The binder covers a largely helical face of the CATRA-Associated Small Protein domain-containing protein from Frankia, where charged side chains surround a nonpolar patch. It is a 126-residue nanobody, numbered sequentially rather than by an antibody scheme. Every structure and binding outcome here is a computer prediction, not a measurement.

Target: MHFGGGMIDEQIREEALDVLHSALDWETTPGIWSRVSRTLQSLQLAVDAEDSGAVKELTRVLEDLRLDSGRGNDAGKDSGTKATGVVRERLTDTIHKLGK

Starting binder: QVQLVESGGGLVQAGDSLRLSCAASGRRVFLLITAWFRQAPGKEREFVAAITLIGGSTYYADSVRGRFTISKDNAKNTVNLRMNSLKSEDTAIYYCAADEEFDDDRYYYESAYAYWGQGTQVTVSS

Co-folded model of the target and the binder:
Amino acid sequence: MHFGGGMIDEQIREEALDVLHSALDWETTPGIWSRVSRTLQSLQLAVDAEDSGAVKELTRVLEDLRLDSGRGNDAGKDSGTKATGVVRERLTDTIHKLGK
Amino acid sequence: QVQLVESGGGLVQAGDSLRLSCAASGRRVFLLITAWFRQAPGKEREFVAAITLIGGSTYYADSVRGRFTISKDNAKNTVNLRMNSLKSEDTAIYYCAADEEFDDDRYYYESAYAYWGQGTQVTVSS
Repeated sequence: MHFGGGMIDEQIREEALDVLHSALDWETTPGIWSRVSRTLQSLQLAVDAEDSGAVKELTRVLEDLRLDSGRGNDAGKDSGTKATGVVRERLTDTIHKLGK
Repeated sequence: QVQLVESGGGLVQAGDSLRLSCAASGRRVFLLITAWFRQAPGKEREFVAAITLIGGSTYYADSVRGRFTISKDNAKNTVNLRMNSLKSEDTAIYYCAADEEFDDDRYYYESAYAYWGQGTQVTVSS
């Protein structure tokens, strides 16, 4: 049964948006942000392709990256920053692409 | 980091069908393409089939087109190769390979793939 309006499963969309909104507040290293940026590129492709399975898997990858960012801050609490530049732009673009 | 494990190989008769599975495990990584390669005795390893994990585009070597089907199962995080109408010349070790990047001019080369499984034997008796 097809739902009007969207081709991506609603629960999968909501879970992705939850993680993306939380990512606006992550503080982590340039290496992790680079991985996040690559993951967001793939996520945008998955949304364009209306591929719910890929969106779900890419959301899981983002959650894994969040967990790793916490571990990278042990020895230096000051080493993490919020997303800036291209990464922040990609993050907000992805939120808009999924949400509204 | 990333591990690929093939399963489903075995001994079958010509004309039979067989399904291979490639299970991927790894954190922090999304594999954008998964492929199957095979190596028959005394031959170089050759491309069999590939699938992109976004959009589901599939690619096949001419020797298997129409007989083999590659597909993905997102729930199990596996890529499967259904092999129908098997012939003795399909006898080979089948390897799963994957990469974070896809290039539609390079997907048939071994060098396009960073991650490799250990292989599973398929033997087709006549």

Each candidate carries mutations in the binder and is compared with the reference, the best design so far.

With glutamate 100 to leucine, is binding to the target tightened or loosened?

Result: Greatly loosened, by the model's estimate. In CDR3, Glu100 forms salt bridges with the target's Arg35 and Arg38. Leucine cannot pair with these charges, which probably explains why the candidate has no reliable placement.

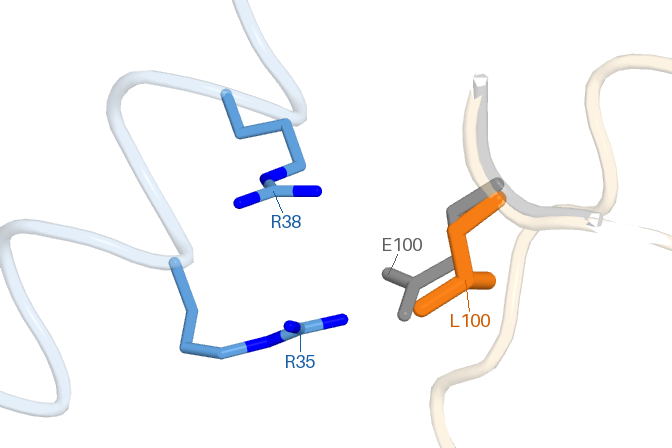
Glutamate 100 to leucine, overlaid on the reference pose, with the old side chain gray, the new one orange and target Arg35 and Arg38 blue. These views use one predicted model apiece and draw its polar contacts as dashes; only those that persist from model to model count as bonds in the text.

True or false: with glycine 26 to asparagine, arginine 27 to isoleucine and glycine 55 to valine, the binder no longer binds as well as the reference.

Result: True, it is predicted to bind less well. Isoleucine cannot keep the salt bridge from CDR1's Arg27 to target Asp64, while the glycines have little or no target contact. The pose becomes uncertain, and no single mutation can be blamed.

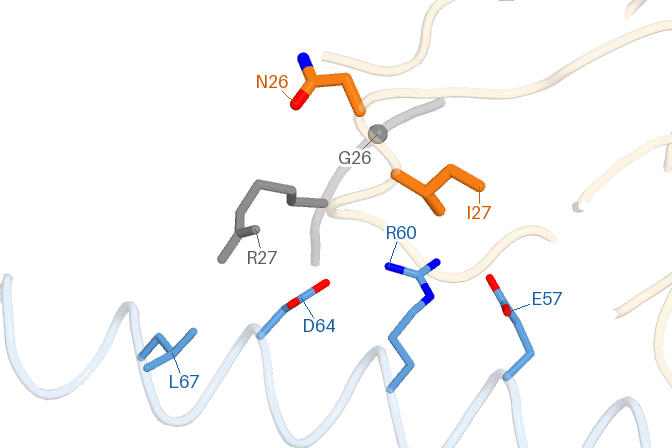
Arginine 27 to isoleucine and glycine 26 to asparagine, overlaid on the reference pose near target Glu57, Arg60, Asp64 and Leu67.

Is binding diminished in the leucine 32 to proline variant?

Result: Yes, sharply diminished in the prediction. Leu32 only grazes target Ser42, so contacts hardly explain the loss of a dependable pose. Proline may distort the CDR1 backbone.

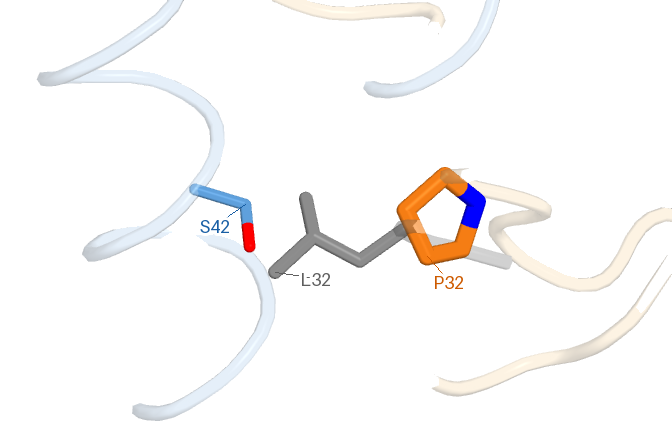
Leucine 32 to proline, beside target Ser42.

Is binding impaired by glycine 55 to threonine?

Result: Yes, the model has it impaired. Gly55 in CDR2 brushes target Asp51, and threonine leaves the docking uncertain. This spot may need glycine's small size or backbone freedom.

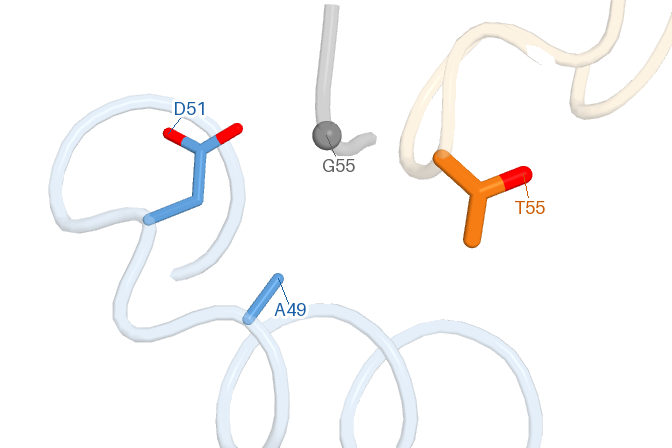
Glycine 55 to threonine, near target Ala49 and Asp51.

With phenylalanine 30 to leucine, isoleucine 54 to leucine and glycine 55 to serine, is binding tightened or loosened?

Result: Much loosened, by the look of the model. In the reference, CDR1's Phe30 rests against target Glu57 and Leu58, and CDR2's Ile54 against target Ser42, Leu45 and Ala46. Reshaping both alongside Gly55 may spoil the fit, and no clear pose emerges.

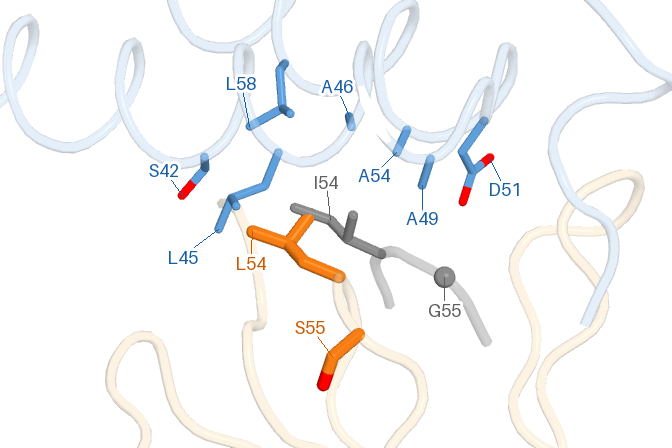
Isoleucine 54 to leucine and glycine 55 to serine, near target Ser42, Leu45, Ala46 and Asp51.

True or false: with phenylalanine 30 to tryptophan, leucine 53 to tyrosine and isoleucine 54 to leucine, the binder no longer matches the reference in binding.

Result: True, predicted binding is far weaker. The same two packing residues change, along with Leu53, which skims target Asp51 and Ala54. The larger rings may crowd the interface, but the unsettled pose singles out no mutation.

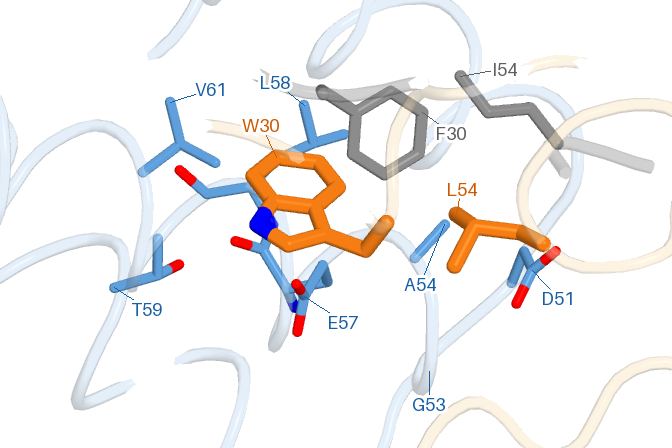
Isoleucine 54 to leucine and phenylalanine 30 to tryptophan, overlaid on the reference pose near target Ala54, Glu57, Leu58 and Val61.

Is binding diminished in the phenylalanine 30 to tyrosine variant?

Result: Yes, computed binding falls steeply. One added hydroxyl leaves the binder without a trustworthy placement. The site beside target Glu57 and Leu58 may lack room or a hydrogen-bond partner for it.

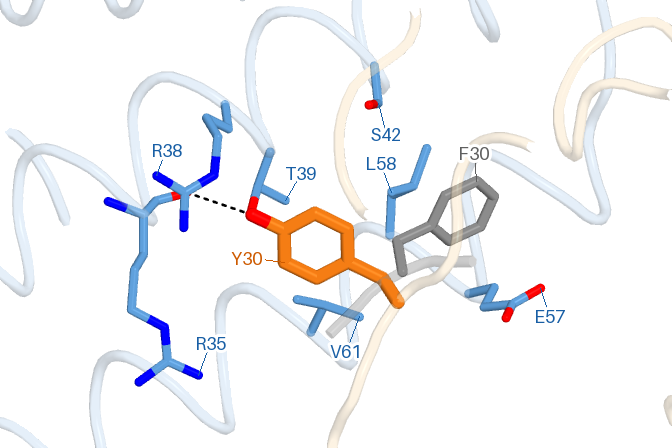
Phenylalanine 30 to tyrosine, among target Ser42, Glu57, Leu58 and Val61.

Is binding impaired by threonine 52 to isoleucine?

Result: Not at all; it is predicted to be enhanced, and this candidate becomes the reference. Neither side chain makes steady target contact, so the effect is probably indirect, perhaps through the shape of CDR2. Elsewhere, the binder's Phe30 gains contact with target Ser42, and its Arg27 switches salt-bridge partners from target Asp64 to Asp68.

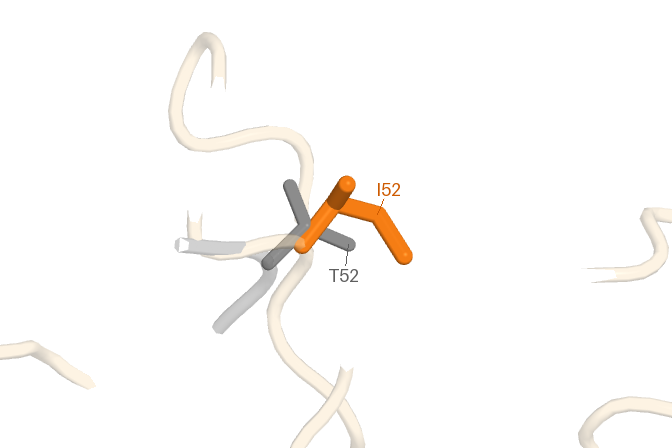
Threonine 52 to isoleucine, with no target residue close enough to draw.

With valine 29 to tryptophan, is binding tightened or loosened?

Result: Severely loosened, the model suggests. Val29 in CDR1 lightly touches target Arg35 and Val61. The bulky indole may not fit there, and the binder's position becomes doubtful.

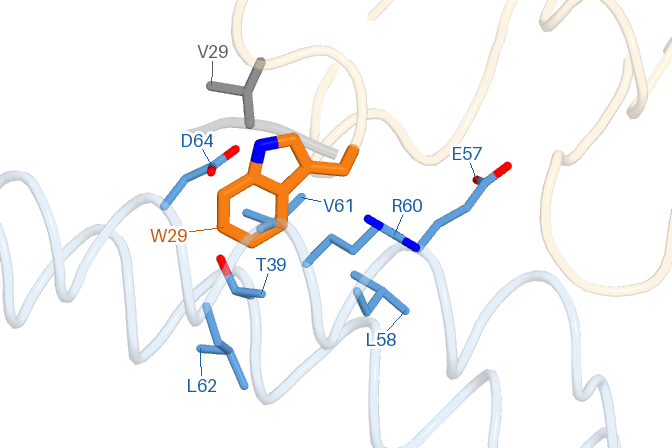
Valine 29 to tryptophan, overlaid on the reference pose near target Leu58, Val61 and Asp64.

True or false: with arginine 28 to threonine, the binder no longer binds as well as the reference.

Result: False; it is expected to bind better, and the mutation is kept. Arg28 lies against target Asp64, Leu65 and Asp68, forming a salt bridge with the last. Thr28 gives up Asp68 but retains the other two and hydrogen-bonds to target Arg35 through both backbone and side chain. A short, uncharged residue may sit more easily beside that positive charge.

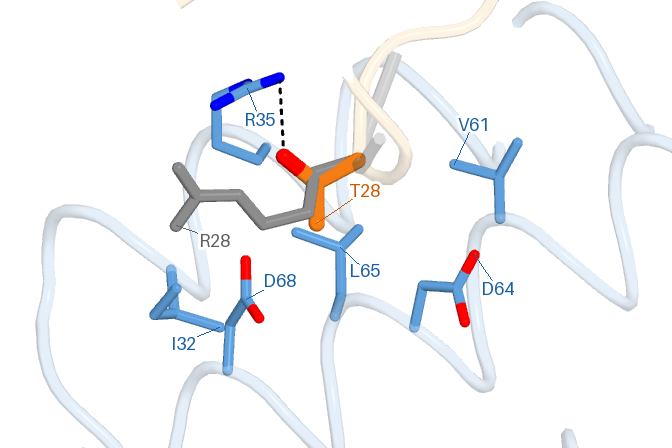
Arginine 28 to threonine, near target Arg35, Asp64, Leu65 and Asp68.

Is binding diminished in the variant with arginine 27 to isoleucine, isoleucine 54 to alanine and glutamate 101 to aspartate?

Result: Yes, heavily diminished in the model, with no convincing pose. Isoleucine forfeits Arg27's salt bridges, now to both target Asp64 and Asp68. Alanine offers target Leu45 and Ala46 less nonpolar surface, and aspartate may fall short of target Arg38, Glu101's salt-bridge partner. Any of these could contribute.

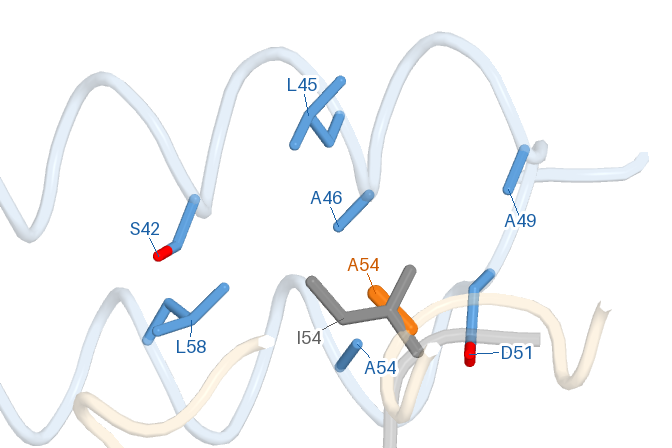
Isoleucine 54 to alanine, facing target Ser42, Leu45 and Ala46.

Is binding impaired by threonine 28 to glycine, threonine 34 to valine and isoleucine 54 to valine?

Result: No, predicted binding is enhanced, and all three carry forward. Gly28 trades threonine's packing and hydrogen bonds to target Arg35 for a backbone hydrogen bond to target Asp64. Val54 stays against target Leu45 and Ala46 but lets go of Ser42, while position 34 has no lasting target contact before or after. The gain cannot be assigned to one mutation.

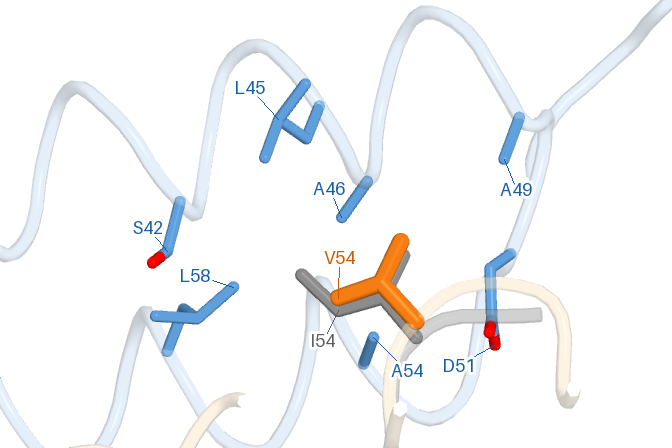
Isoleucine 54 to valine, facing target Ser42, Leu45 and Ala46.

With arginine 27 to lysine, phenylalanine 30 to tyrosine and leucine 53 to proline, is binding tightened or loosened?

Result: Greatly loosened, going by the prediction, and the pose is unresolved. Lysine keeps the charge but may bridge target Asp64 and Asp68 less well, and proline may strain CDR2. Tyr30, already costly alone, could be enough to explain the drop.

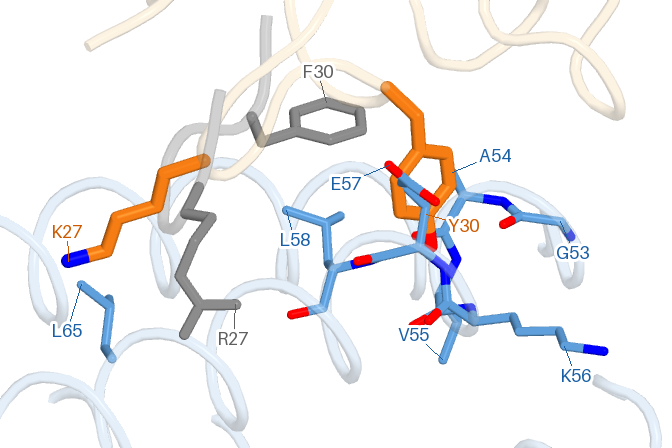
Phenylalanine 30 to tyrosine and arginine 27 to lysine, overlaid on the reference pose near target Glu57, Leu58 and Leu65.

True or false: with phenylalanine 30 to serine, the binder no longer binds as well as the reference.

Result: True, modelled binding is much weaker. The ring spans target Ser42, Glu57 and Leu58, whereas serine lies against only target Thr39. The small polar side chain probably leaves the site underfilled.

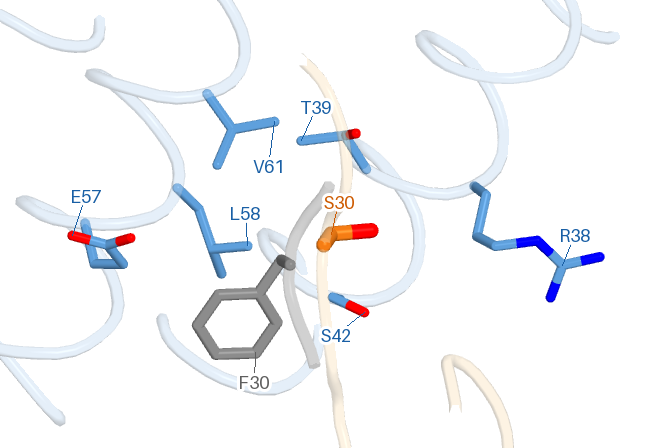
Phenylalanine 30 to serine, among target Thr39, Ser42, Glu57 and Leu58.

Is binding diminished in the glutamate 100 to serine variant?

Result: Yes, it is predicted to be greatly diminished. Salt bridges to target Arg35 and Arg38 give way to faint contact with Arg38 and Ser42, and the binder's Gly28 loses its hydrogen bond to target Asp64. Since leucine also fares badly, negative charge seems to be what counts.

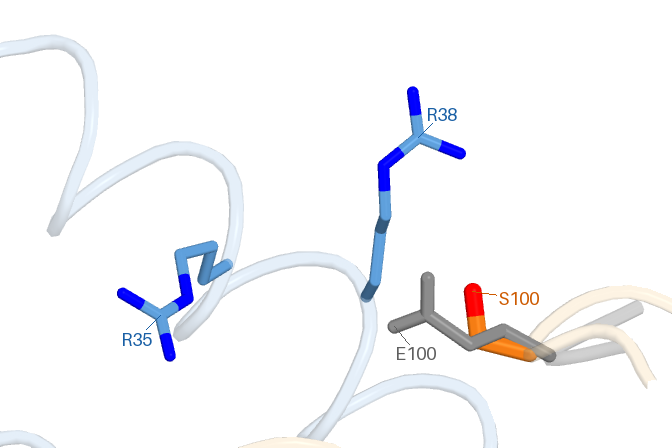
Glutamate 100 to serine, beside target Arg35 and Arg38.

Is binding impaired by phenylalanine 30 to leucine?

Result: Yes, badly impaired in the model, with no firm placement. Leucine is nonpolar too, but apparently cannot replace the flat ring against target Ser42, Glu57 and Leu58.

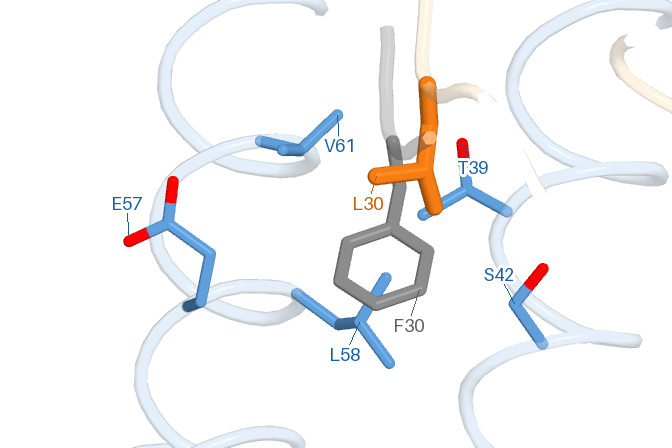
Phenylalanine 30 to leucine, among target Ser42, Glu57, Leu58 and Val61.

The best design overall combines arginine 28 to glycine, threonine 34 to valine, threonine 52 to isoleucine and isoleucine 54 to valine. It is predicted to bind far better than the start, with a confidently modelled interface.

Final binder: QVQLVESGGGLVQAGDSLRLSCAASGRGVFLLIVAWFRQAPGKEREFVAAIILVGGSTYYADSVRGRFTISKDNAKNTVNLRMNSLKSEDTAIYYCAADEEFDDDRYYYESAYAYWGQGTQVTVSS

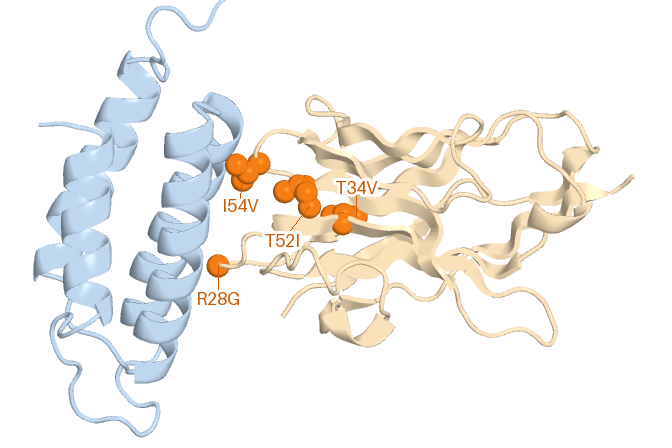
The final complex, with the target pale blue, the binder pale orange and side chains that differ from the start as orange spheres.

For this target, the predictions most clearly favor phenylalanine at binder position 30, against target Ser42, Glu57 and Leu58, and glutamate at 100, paired with target Arg35 and Arg38. The binder's Glu101 adds a salt bridge to Arg38, and its Arg27 reaches target Asp64 and Asp68 despite the like charge of nearby target Arg71, though neither is mutated alone.

The predictions also favor a small, uncharged residue at binder position 28, valine or isoleucine at 54 against target Leu45 and Ala46, and glycine at 55, whose backbone hydrogen-bonds to target Asp51 in the final design. Isoleucine at 52 appears to help indirectly. They weigh against tryptophan at 29, proline at 32, removing the charge at 100, and even close substitutes for the phenylalanine at 30.